# Shaping a minibinder against Endonuclease III

The target is Endonuclease III from Novispirillaceae.

Target sequence: MAGWIRDPHQLPDAPGAYVLRMVFGFPVPLPPRFAEAHGAALEPGTYLYCGSARGGGGLRARCGRHLAVDKPRRWHVDWLTTAAGDTAVWPVAGGDECALRGALTVAGAAAPVPGFGSSDCRRCPAHLLRWPDAAADVTSVLAGLTSDGG

Starting binder sequence: MNKYDIPLSYVYSAQNVAYKILENEDRKKLFDIFKKPQKAESKKQLEDLLKDVAKLLLKKYSIEELEELGEKHAISEKERKGFKLMIEVYKESQ

The two are predicted to dock like this:
Amino acid sequence: MAGWIRDPHQLPDAPGAYVLRMVFGFPVPLPPRFAEAHGAALEPGTYLYCGSARGGGGLRARCGRHLAVDKPRRWHVDWLTTAAGDTAVWPVAGGDECALRGALTVAGAAAPVPGFGSSDCRRCPAHLLRWPDAAADVTSVLAGLTSDGG
Amino acid sequence: MNKYDIPLSYVYSAQNVAYKILENEDRKKLFDIFKKPQKAESKKQLEDLLKDVAKLLLKKYSIEELEELGEKHAISEKERKGFKLMIEVYKESQ
């Protein structure tokens, strides 16, 4: 299996980091805070949100919320996962979300909404990235980062 | 119409699939349906949005055709379920 998980029962019950992939086929409204600063909507495309799950419930609880279809929009990312046509999570048990973000940025992703998702992270300017349409498949990049091929 | 929950994400899923099925000016009509403010997304408001999307599609397609088009155009289980929910909500309102 390539490591993208859509079924919460397949998520590890452990702490770690993750990449949340969201696909938008049409413009998607931003949460009100960001809509005032950056315009009303995100452009269609593939977006990656780099996060961590260090609290109770670990990756299964945190990422399970991202995959859930019925939830209040409490976190800024909930506005995006609610609207996305497809959501999937690549968990990295014991990983670091800023390292994942850094690697994806080196691979060509850019941060279209400064500050999104980084209110509790002082190392990263934003945790939401847009994957370039012409770039190589993000799956292969993530597989390379998480492989112990030695 | 108390027999089902209508998650907001399934409403967006129905919109996403409908967008792929529709073309040109009908896409504009679809977009107009979703111009309403995000405030107060009650069950009735979500139900009405789904019915409006269904009515727009039914101007061109039968329910049987929509079931086939939904399977063809959905890119995820979430989209497939949301589009199916739209059809069921419309049927229950008849």

Every structure and change in binding described here is a computed prediction rather than a measurement.

## Helix 1 and the region around helix 5

What happens when the starting binder takes Y12R in helix 1 and E79H in helix 5?

It is predicted to bind far worse. In the starting design, Y12 rests against target T82 and A83, and E79 against target G85. The variant cannot be placed reliably on the target, so its contacts are unknown. Trading an aromatic ring for a flexible, charged chain may cost packing, but either swap could be responsible.

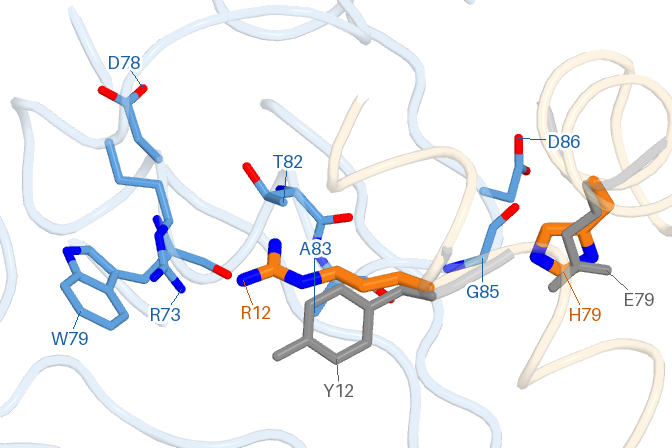
Y12R and E79H, with the variant laid onto the earlier pose near target T82, A83 and G85, showing old side chains in gray, new ones in orange and target residues in blue. Throughout, dashed lines are the polar contacts of just the one model drawn; a bond that most other predictions lack is treated as absent in the text.

How does the binder fare with L8I in helix 1 and S76T in the loop before helix 5?

The pair is predicted to be strongly deleterious. Binder L8 lies against target R73 and T82, while S76 hydrogen-bonds to the backbone of target G85 and touches D86. No dependable pose emerges after the swaps. Both add a branch next to the main chain, which may be hard to accommodate here.

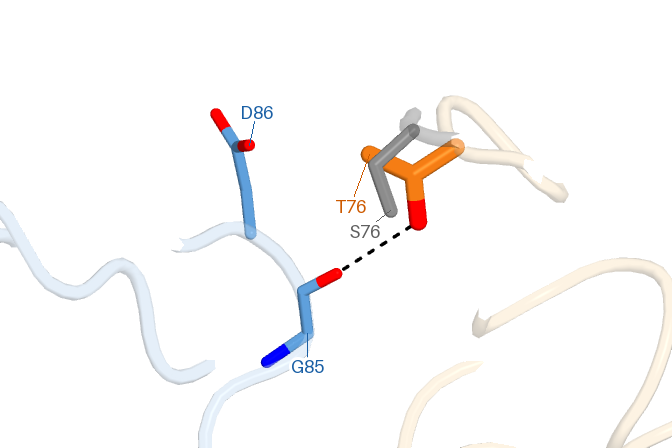
The binder's S76T swap beside target G85 and D86.

What do Y12V and N16W, a turn apart on helix 1, do together?

They are predicted to destabilize the complex greatly. Valine lacks the reach of the tyrosine that meets target T82 and A83, and tryptophan puts a large ring where binder N16 only grazes target F26, A83, A84 and G85. A gap beside a crowded spot is plausible, though the variant's placement is too uncertain to show it.

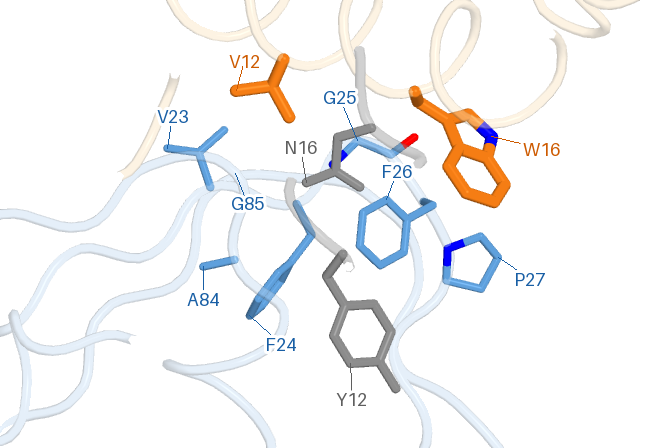
Binder swaps N16W and Y12V, with target V23 through P27, A84 and G85.

And if the same positions receive Y12R and N16Y?

Binding is again predicted to be far worse. This trial removes the ring next to target T82 and A83 and adds one a turn along the helix. With no reliable pose, the cause stays open, but a ring at binder position 16 does not appear to substitute for one at 12.

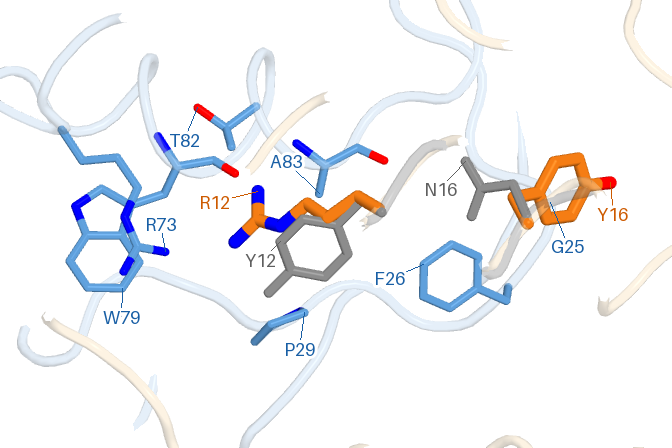
N16Y and Y12R, with the variant laid onto the earlier pose near target F26, T82 and A83.

What follows from L8A in helix 1 with E41K in a binder loop?

This variant is predicted to bind worse. Alanine only brushes target R73 and T82, where leucine makes real contact. Binder E41 forms a salt bridge with target R73, whereas lysine, positive like the arginine, finds no lasting partner. Both swaps loosen the hold on R73, which probably explains the decline.

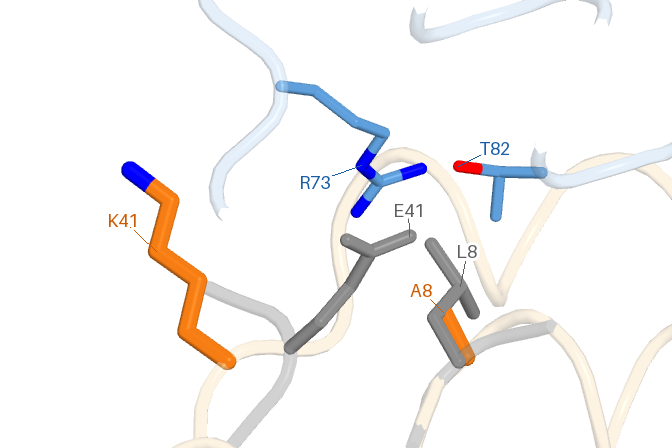
Binder swaps L8A and E41K near target R73 and T82.

How does L8Q play out alongside K78L in helix 5?

The combination is predicted to be highly deleterious. Binder K78 leans on target V69 and hydrogen-bonds to the backbone of T81 and A84, at the end of a target helix. Exposed carbonyls in such places suit lysine's amino group, and leucine offers them no donor. The variant has no trustworthy pose, however, and glutamine in place of L8 may contribute too.

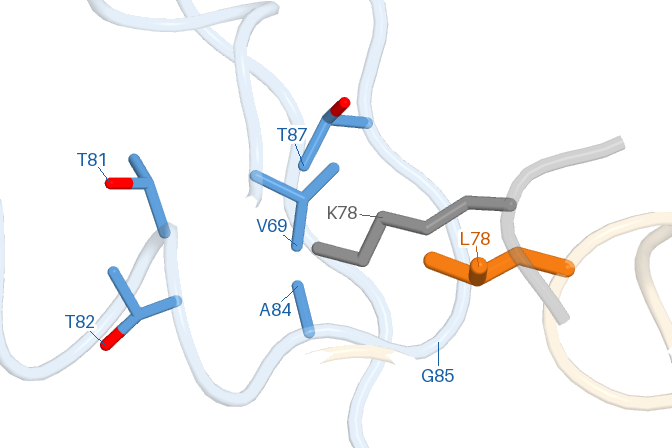
The binder's K78L swap among target V69, T81 and A84.

What about N16L in helix 1 with K78I in helix 5?

These swaps are predicted to destabilize the complex severely, so the starting design remains the running best. Isoleucine cannot reproduce the lysine's bonds to target T81 and A84, and leucine removes a polar group near target A83 through G85. A poor match to exposed backbone is a reasonable guess, although the new contacts cannot be established.

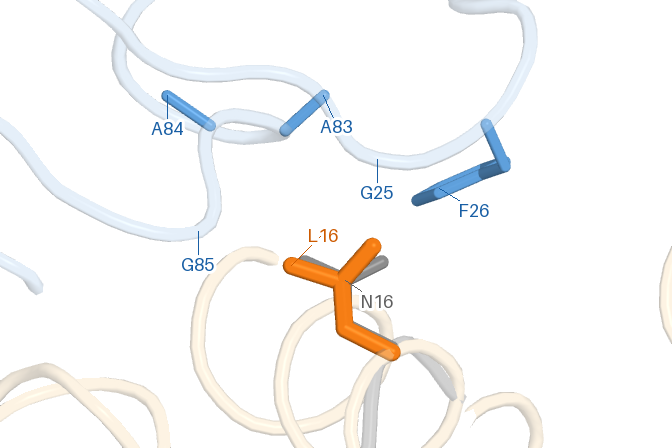
N16L, with the variant laid onto the earlier pose beside target G25, F26 and A83 through G85.

## The start of helix 1 and the face of helix 2

What is the effect of L8N in helix 1 with P37A in helix 2?

The design is predicted to bind better, and both swaps pass into the new running best. In place of leucine's packing against target R73 and T82, N8 hydrogen-bonds through its backbone to target D70 and through its side chain to the backbone of K71. Binder A37 just reaches target R73, where proline has no steady contact.

Elsewhere, binder S9 gains a backbone-to-backbone bond with target V69, Y12 a hydrogen bond to target R73, and Y19 contact with target P27, while the E41 salt bridge disappears. Closer pairing with the target's V69 to K71 loop seems to outweigh that loss, though the trial does not separate the swaps.

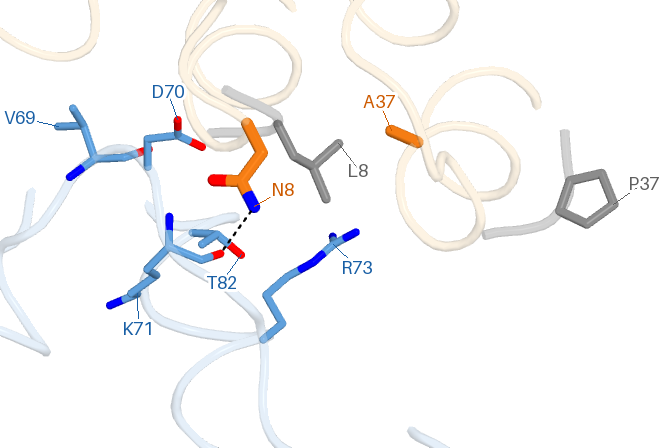
Binder swaps L8N and P37A, with target V69, D70, K71, R73 and T82.

How does the running best respond to D5H, in the loop before helix 1, plus N8I?

It is predicted to bind worse, and neither swap is kept. Histidine replaces a negative charge close to target D70 with a hydrogen bond and packing, which looks favorable. Isoleucine, though, gives up N8's bonds to target D70 and K71 for contact with T82. Binder S9 also loses its backbone pairing with target V69 and its contact with T82, and binder K43 loses a salt bridge to target D70. These losses likely outweigh the gain.

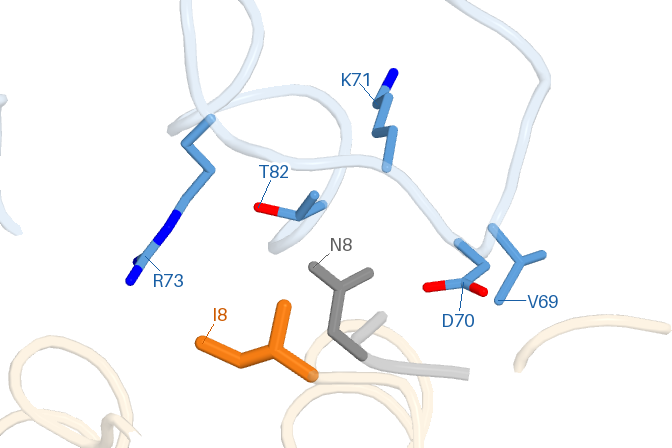
The binder's N8I swap near target D70, K71 and T82.

What if D5H comes with F34A in helix 2?

This pair is predicted to stabilize the complex and joins the running best. H5 again hydrogen-bonds to target D70, relieving the like-charge encounter. Binder F34 touches target F26, V28, P29 and A83, and alanine keeps only F26 and P29. Meanwhile, binder N16 gains a bond to the backbone of target G25 and contact with G85, and binder F31 reaches target A41. The smaller side chain may let its neighbors settle closer, but neither swap is tested alone.

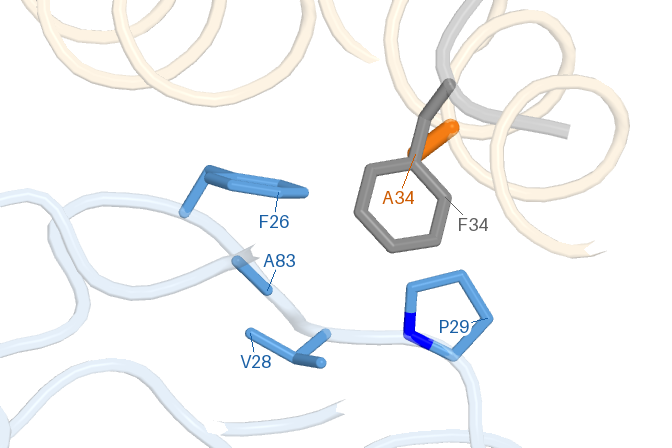
The binder's F34A swap facing target F26, V28, P29 and A83.

## Along the target's loops

Where do Y12Q and N16Q leave the design?

They are predicted to be deleterious. Binder Q12 retains target A83 but loses the tyrosine's contacts with F26 and T82. Q16 preserves the asparagine's bonds to the backbone of target G25 and A83, yet also lets go of F26. A backbone bond from binder A40 to target R73 goes as well. Since position 16 keeps its hydrogen bonds, thinner packing is a likely cause.

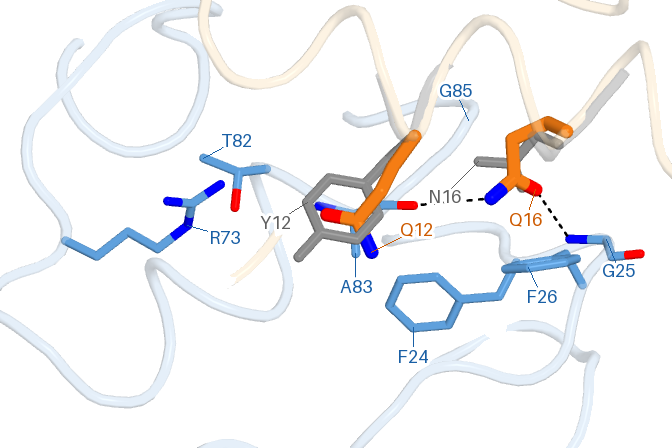
Binder swaps N16Q and Y12Q around target G25, F26, T82 and A83.

What comes of P7I and S9L, where the binder's opening loop enters helix 1?

The variant is predicted to bind much worse. P7 sits against target V69 and D70, while isoleucine holds no steady contact. L9 still touches target V69 and T82 but lacks serine's hydrogen bonds to V69. Binder N8 loses its bonds too, and Y10 leaves target V69. New contacts from binder I6 and N16 apparently cannot compensate for this unzipping from the target loop.

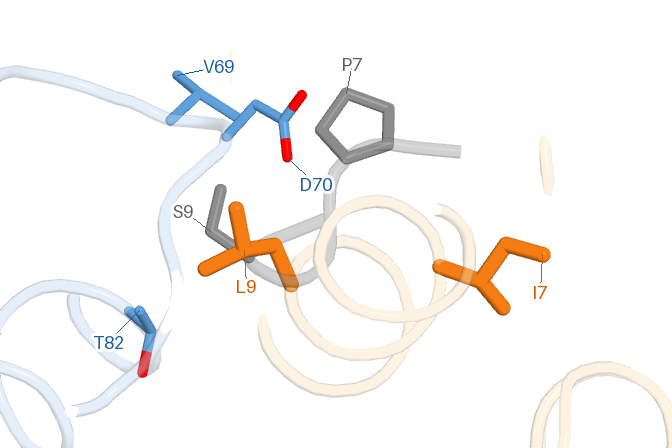
Binder swaps S9L and P7I beside target V69, D70 and T82.

How do A34L in helix 2 and E79H in helix 5 affect the complex?

They are predicted to destabilize it sharply. In the running best, A34 fits against target F26 and P29, and E79 against target G85. The variant yields no credible pose, so contacts cannot explain the result. Bulk alone is a doubtful reason, since earlier designs accommodate phenylalanine at 34, and E79H also features in another large predicted loss.

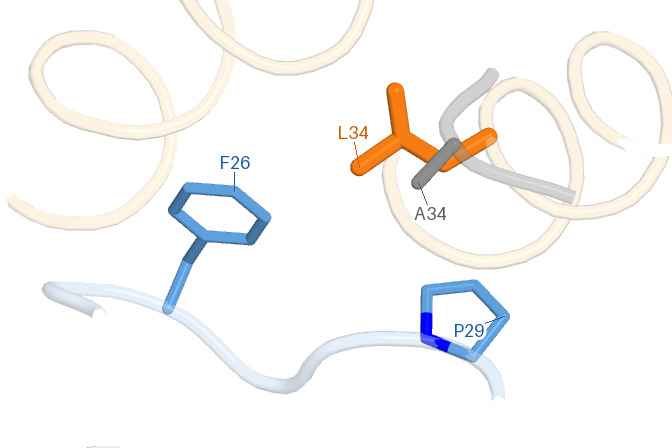
The binder's A34L swap next to target F26 and P29.

What does a trial of Y12L and N16L show?

The two leucines are predicted to be strongly deleterious. Binder L12 keeps target F26 and A83 but loses T82. L16 touches target V23 and G85, without the asparagine's bonds to G25 and A83. The binder shifts, with its S13 and Q15 bonding to the target backbone at G85 and G25, while H5 loses its bond to target D70 and P7 leaves V69 and D70. This suggests that Y12 and N16 help position the whole helix.

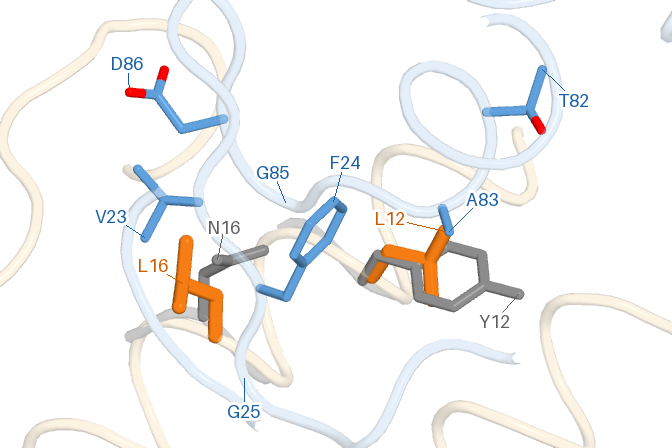
N16L and Y12L, with the old binder laid onto the new pose near target V23, G25, A83 and G85.

What happens with N8L and N16R, both on helix 1?

Far worse binding is predicted. The swaps replace binder N8, which bonds to target D70 and K71, and N16, which bonds to target G25 and A83. The variant's position is unresolved, but leucine's side chain cannot hydrogen-bond, and arginine may be too long for the space asparagine occupies.

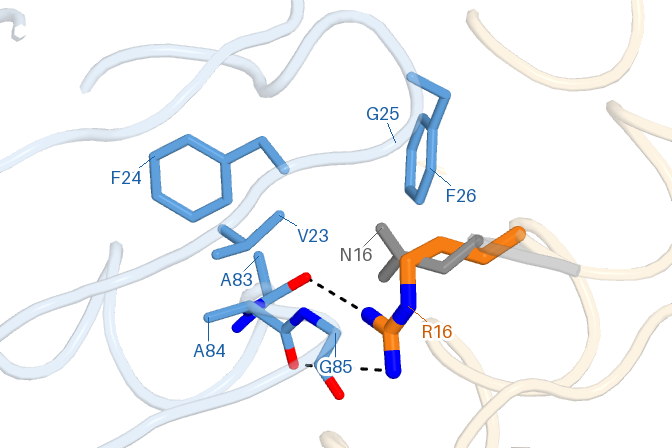
The binder's N16R swap among target G25, F26, A83 and G85.

How does the binder take Q15V in helix 1 with K78F in helix 5?

It is predicted to bind much worse. V15 touches target F26, as glutamine does. F78 lies against target V69 and G85 but forfeits the bonds to T81 and A84. Binder P7 also slips off target V69, and N8 loses its bonds to target D70 and K71. As with leucine and isoleucine at 78, the missing amino group is a likely factor.

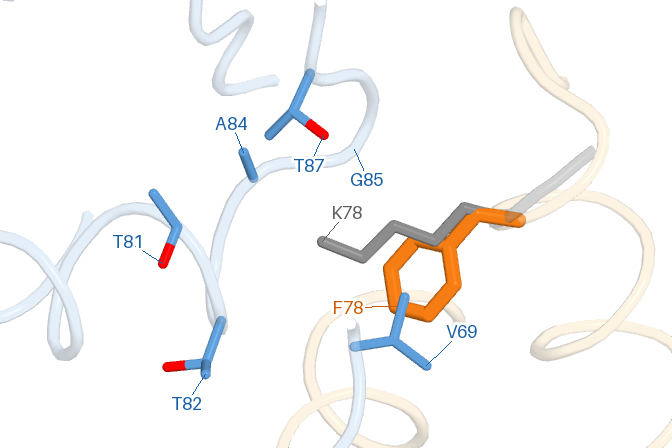
The binder's K78F swap near target V69, T81, A84 and G85.

## The whole interface

The overall best design carries D5H, L8N, F34A and P37A. It is predicted to bind far better than the starting design, with a confidently modelled interface.

Final binder sequence: MNKYHIPNSYVYSAQNVAYKILENEDRKKLFDIAKKAQKAESKKQLEDLLKDVAKLLLKKYSIEELEELGEKHAISEKERKGFKLMIEVYKESQ

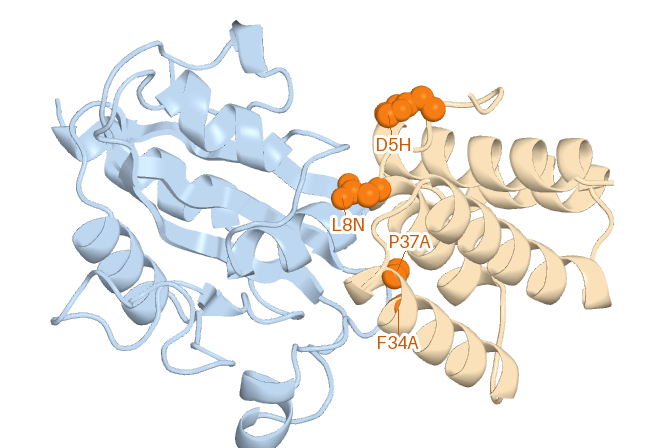
The final complex, with the target in pale blue, the binder in pale orange and side chains that differ from the start as orange spheres.

The predictions favor a binder that hydrogen-bonds to this target's exposed backbone. That means short polar side chains at binder positions 8 and 9 for the target's V69 to K71 loop, asparagine at 16 to bridge target G25 and A83, serine at 76 for target G85, and lysine at 78 for target T81 and A84. Beside target D70, histidine at binder position 5 appears to suit better than aspartate.

For packing, they favor proline at binder position 7 against target V69 and D70, and tyrosine at 12 across target F26, T82 and A83. Alanines at 34 and 37 accompany a helix 2 that lies against target F26 and P29 and bonds through its backbone to R73.

Because the swaps come in pairs, each preference is an inference. With that caution, the predictions argue against replacing the binder's backbone-binding polar residues with hydrophobic ones, enlarging position 16, removing the ring at 12 or placing histidine at 79.